Designing a minibinder against a Bacteroidota RES domain-containing protein

The surface that this binder covers on its target, a RES domain-containing protein from Bacteroidota, centres on a short helix bearing lysine, glutamate, leucine and cysteine. A loop on one side presents arginine, tyrosine, histidine and aspartate, and a loop on the other presents isoleucine and glycines. The binder has 66 residues and three helices. All the complexes described here are computer models, so every binding outcome is a prediction and not a measurement.

Target sequence: MIVYRLVKARYSHDISGKGAELCGGRWNSIGTPMLYACQSRALAMTEVAVHIPLGILPDDYVLLTLYVPDEAGMKVIPPSKLPSAWYHYPPMSTTQRIGDEFIKEAAYLVLQVPSAVVREDFIVLINPNHTAFHDIKILESNPFIFDKRLFQHSS

Starting binder: QSPLFRKLVRIFKEFIEAYEGYAETEEDKEYFRELKILYKKVLKNDDDESLEELRKFFKENSGVPQ

Each mutant is made from, and compared with, the best design so far, called the incumbent.

1. Would E14K hurt how this binder sticks to the target? Yes, it's predicted to hurt. Glu14, in the binder's first helix, forms a salt bridge with target Lys18, whereas lysine finds no lasting partner. Replacing an attractive pair with two positive charges probably explains the loss, despite new contacts from the binder's tail.

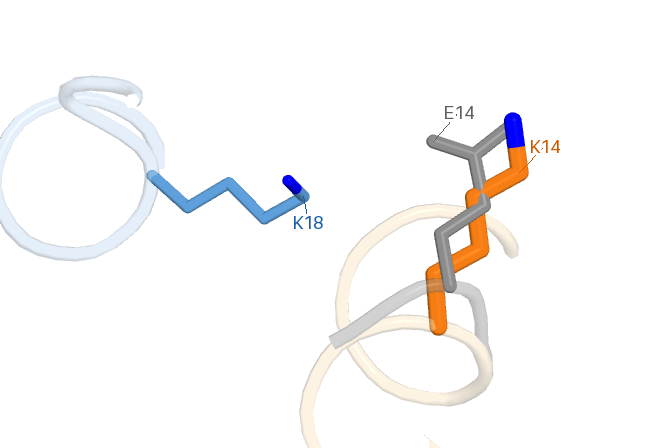
E14K is shown with the old side chain in gray, the new one in orange and target Lys18 in blue. Each close-up shows one of several predicted models, with close polar atoms joined by dashes; the text goes by what most predictions agree on, which may be fewer bonds.

2. Good or bad for binding: D28H? Bad, by prediction. Asp28, in the binder's second helix, lies against target Arg10 and forms a salt bridge with it, though it also sits near the like-charged target Asp60. Histidine still touches Arg10 and hydrogen-bonds to it, but the bridge goes, as does binder Tyr31's contact with that arginine. A full negative charge seems the better partner.

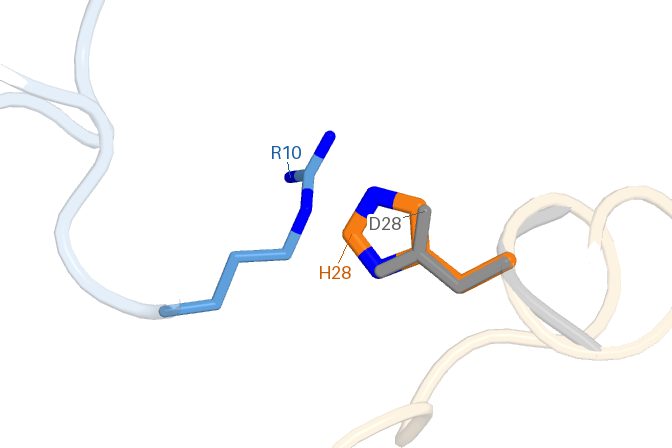
D28H is shown beside target Arg10, with the old binder laid onto the new pose.

3. Is binding gained or reduced with L8I? Neither; it's predicted to be about the same, and leucine stays. Leu8, in the binder's first helix, touches target Leu22 and Ile30. Isoleucine reaches only Ile30, apparently at little cost.

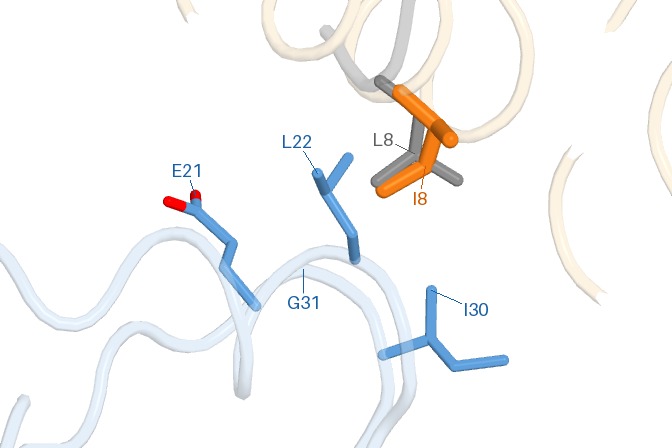
L8I is shown with target Glu21, Leu22, Ile30 and Gly31.

4. What does I11Y do to binding? It severely impairs predicted binding. Ile11, in the binder's first helix, nestles against Lys18, Glu21 and Leu22 of the target helix. With tyrosine there, no reliable bound arrangement emerges. The ring may be too large, though there are no new contacts to confirm this.

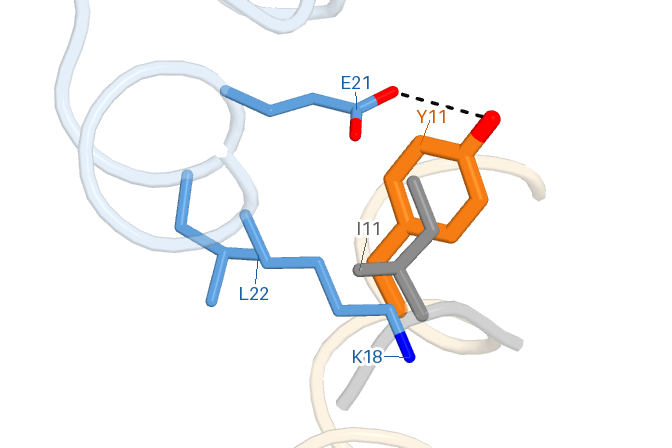
I11Y is shown with target Lys18, Glu21 and Leu22.

5. Does I11W compromise recognition of the target? Yes, modelled recognition is badly compromised. Tryptophan is larger still, and again the binder cannot be placed with confidence. Crowding where isoleucine meets the target helix is a plausible cause.

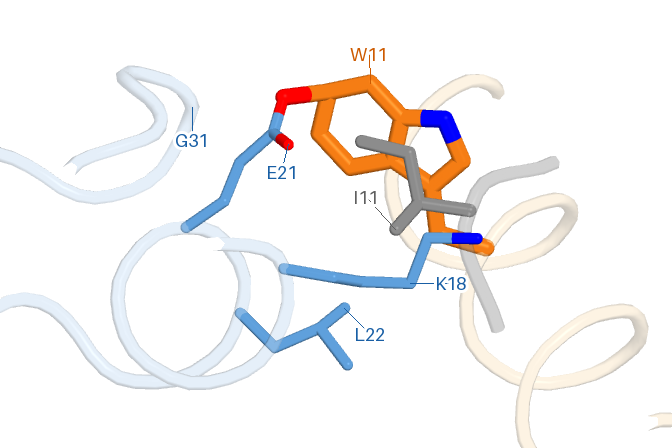
I11W is shown with target Lys18, Glu21, Leu22 and Gly31.

6. What's the verdict on E14D? Unfavourable, with weaker binding expected. Aspartate keeps the charge of binder Glu14 but is one carbon shorter, and the salt bridge to target Lys18 dwindles to a glancing contact. Together with E14K, this suggests that both charge and reach matter.

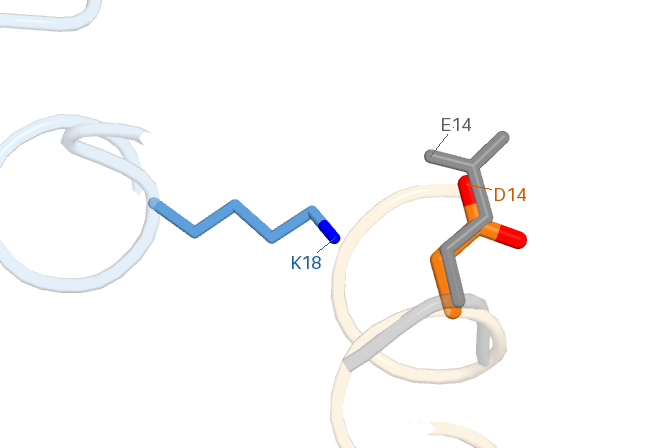
E14D is shown beside target Lys18.

7. Would I11T hurt the binder's hold on the target? No, it's predicted to help greatly, and this mutant becomes the incumbent. Threonine keeps isoleucine's contacts with target Lys18, Glu21 and Leu22 and adds a hydrogen bond to Glu21, while binder Glu14 now rests against Lys18. Either the smaller size or the new hydroxyl could be responsible, and this mutant alone cannot separate them.

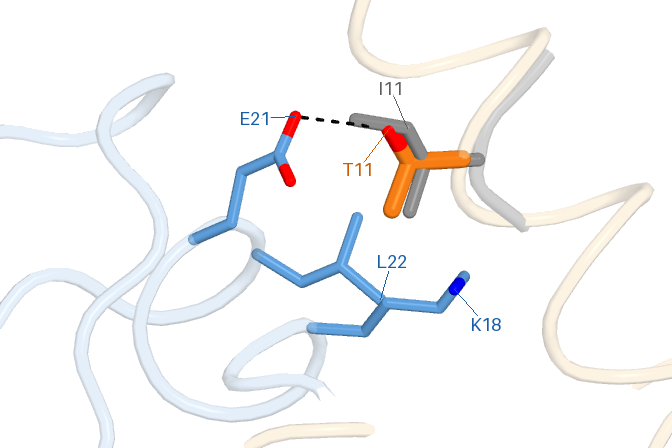
I11T is shown with target Lys18, Glu21 and Leu22.

8. Is Y19N good or bad for binding? Good, in the model, and the incumbent becomes I11T/Y19N. Tyr19, in the binder's first helix, touches target His13 and Asp14 and hydrogen-bonds to Asp14. Asparagine keeps these contacts, adds a hydrogen bond to His13 and touches target Tyr11. Elsewhere in the binder, the Ala18 backbone bonds to target His13, Phe15 meets target Leu22, and Glu14 regains its salt bridge to target Lys18. The compact amide may let the helix settle better against this polar loop.

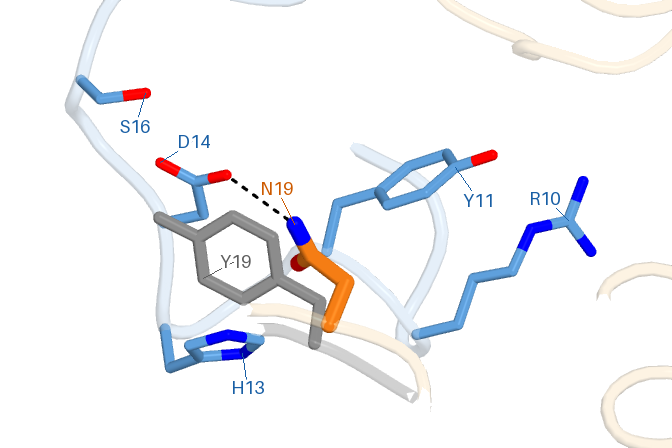
Y19N is shown with target Arg10, Tyr11, His13, Asp14 and Ser16.

9. Is binding gained or reduced with Y22K? Neither; computed binding hardly moves, and tyrosine stays. Both side chains reach from the binder's first helix to target His13, so that contact seems not to need a ring. Binder Asn19 loses its packing against His13 without evident cost.

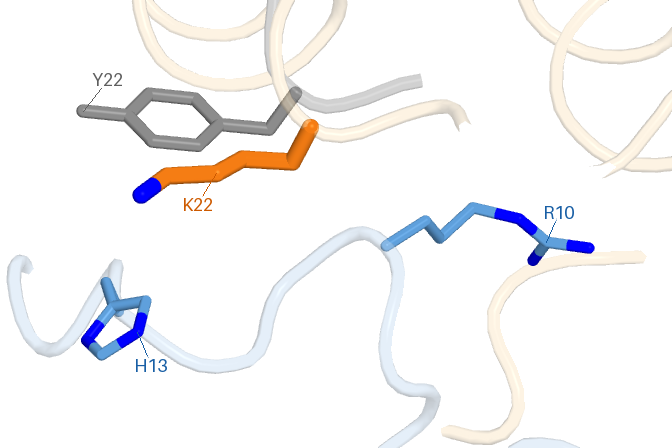
Y22K is shown with target Arg10 and His13.

10. What does L4I do to binding? It leaves predicted binding essentially unchanged, and the incumbent stands. Near the start of the binder's first helix, either side chain only grazes target Ile30 and Gly31, so there is probably little to gain or lose.

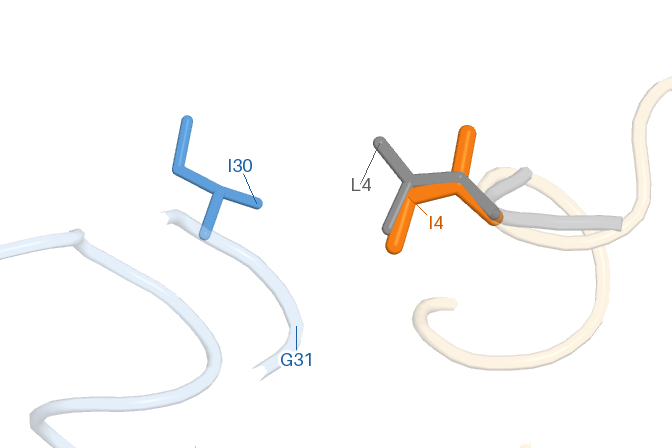
L4I is shown with target Ile30 and Gly31.

11. Does L8M compromise recognition of the target? No, recognition is expected to be about the same, and the change is not kept. Like binder Leu8, methionine touches target Leu22 and Ile30. Taken with L8I, this suggests that the greasy patch accepts several nonpolar shapes.

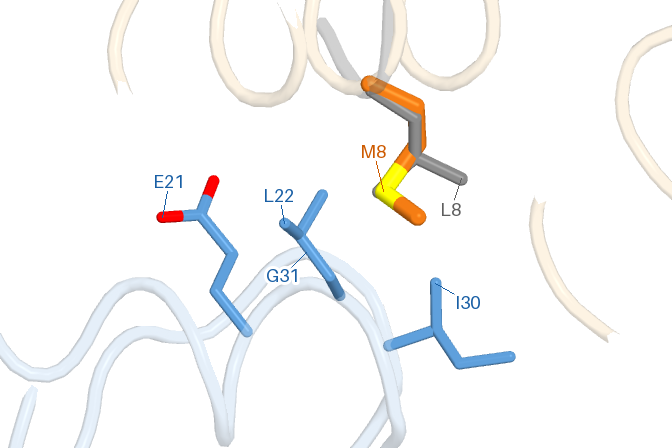
L8M is shown with target Glu21, Leu22, Ile30 and Gly31.

12. What's the verdict on V64P? Neutral for predicted binding, so valine stays. In the binder's tail, Val64 only brushes target Arg5 and Val7, while proline lies against target Val48 and His51. Meanwhile binder Ala18 and Asn19 lose their hydrogen bonds to target His13, so gains and losses may cancel.

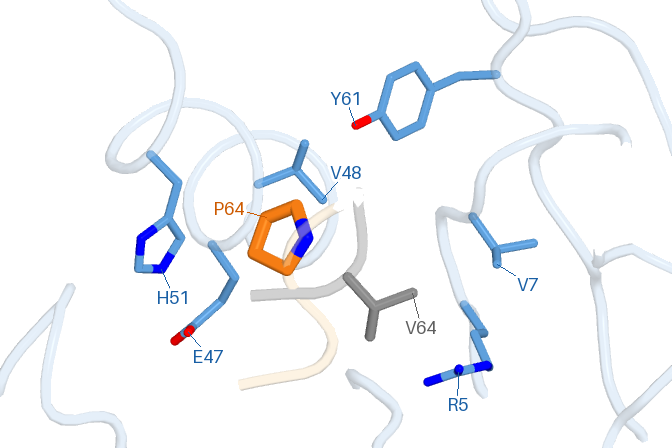
V64P is shown with target Arg5, Val7, Glu47, Val48, His51 and Tyr61.

13. Would K59R hurt how the binder sticks? No, the model suggests no real effect, and lysine stays. In the binder's third helix, both long, positive side chains lean on target Cys23, and neither makes a salt bridge to the target. Added packing between binder Leu4 and target Ile30 brings no clear benefit.

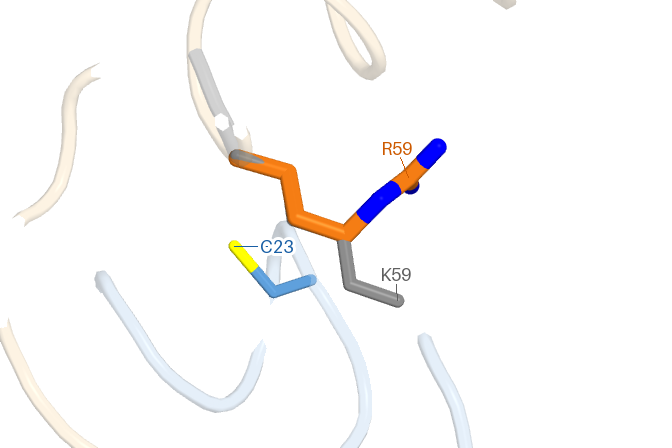
K59R is shown beside target Cys23.

14. Good or bad for binding: T11W? Very bad, by prediction. Binder Thr11 fits against target Lys18, Glu21 and Leu22, but tryptophan yields no trustworthy complex. As with I11Y and I11W, excess bulk is the likely reason.

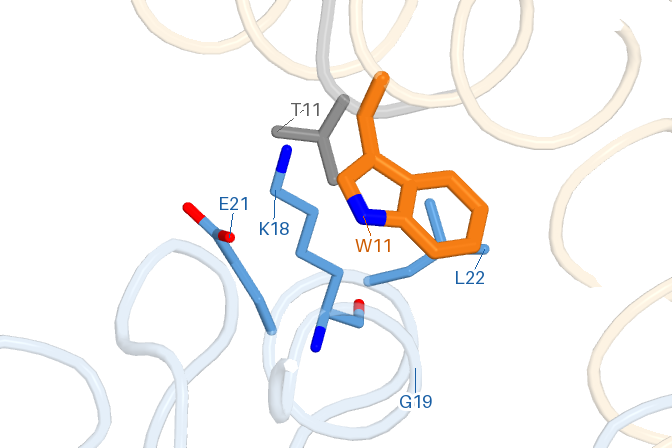
T11W is shown with target Lys18, Gly19, Glu21 and Leu22.

15. Is binding gained or reduced with T11V? Neither; modelled binding is about the same, and threonine stays. Valine keeps the contacts with target Lys18, Glu21 and Leu22 but lacks the hydrogen bond to Glu21. Since valine is close to threonine in size, the advantage over isoleucine probably comes mostly from being smaller. New contacts elsewhere, including a hydrogen bond from binder Lys7 to the target Gly31 backbone, could also compensate.

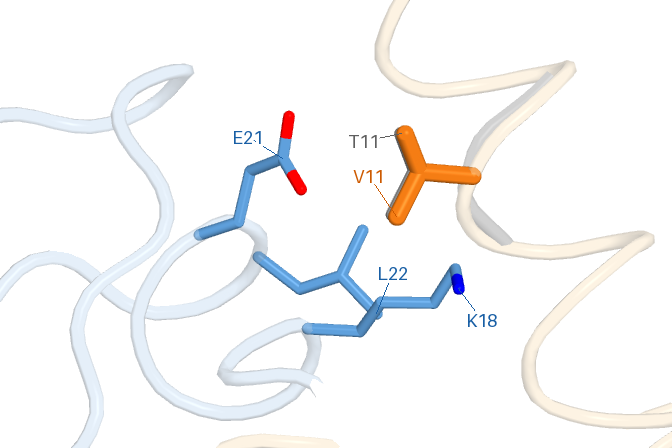
T11V is shown with target Lys18, Glu21 and Leu22.

16. What does F15V do to binding? It enhances predicted binding, and this mutant becomes the incumbent. Phe15, in the binder's first helix, touches target Tyr11 and Leu22, while valine touches target Tyr11 and Lys18. Binder Phe32, Phe58 and Ser62 gain contact with target Tyr11, although binder Ala18 and Asn19 let go of target His13. Removing the ring may allow the binder to close around the target's tyrosine.

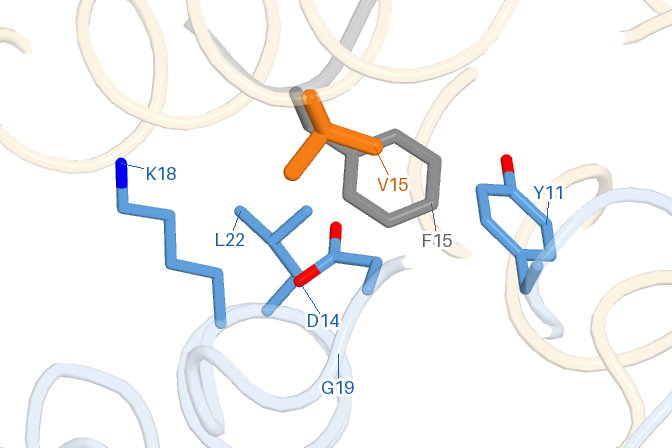
F15V is shown with target Tyr11, Asp14, Lys18, Gly19 and Leu22.

The best design of the series is I11T/F15V/Y19N, which has a confidently modelled interface and is predicted to bind far better than the start.

Final binder: QSPLFRKLVRTFKEVIEANEGYAETEEDKEYFRELKILYKKVLKNDDDESLEELRKFFKENSGVPQ

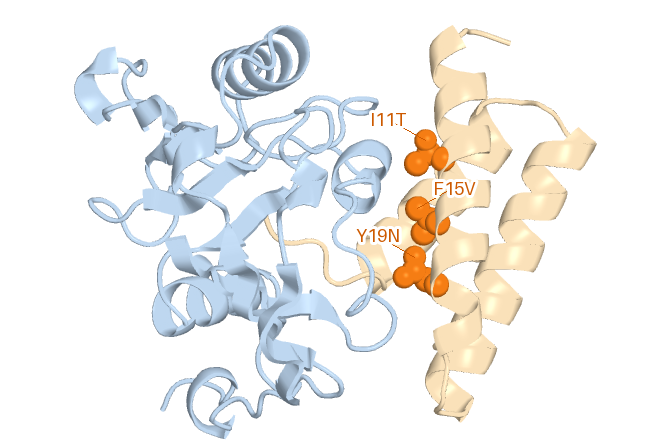
The whole final complex is shown with the target in pale blue, the binder in pale orange and the side chains changed by I11T/F15V/Y19N as orange spheres.

The predictions favour compact side chains where the binder's first helix meets the target: threonine or valine at position 11 against the target helix, valine at 15 beside target Tyr11, and asparagine at 19 bonding to target Asp14. They also favour acidic partners for the target's positive residues, with binder Glu14 reaching Lys18 and binder Asp28 pairing with Arg10.

Position 8 accepts leucine, isoleucine or methionine. Binder Phe12, Tyr31, Phe32 and Phe58 supply aromatic packing around target Leu22 and Tyr11, and binder Lys7 pairs with target Glu21, though no mutant tests these. The changes tried at binder positions 4, 22, 59 and 64 make little difference. The predictions argue against shortening or reversing the acid at 14, giving up the negative charge at 28 and, above all, placing a bulky aromatic side chain at 11.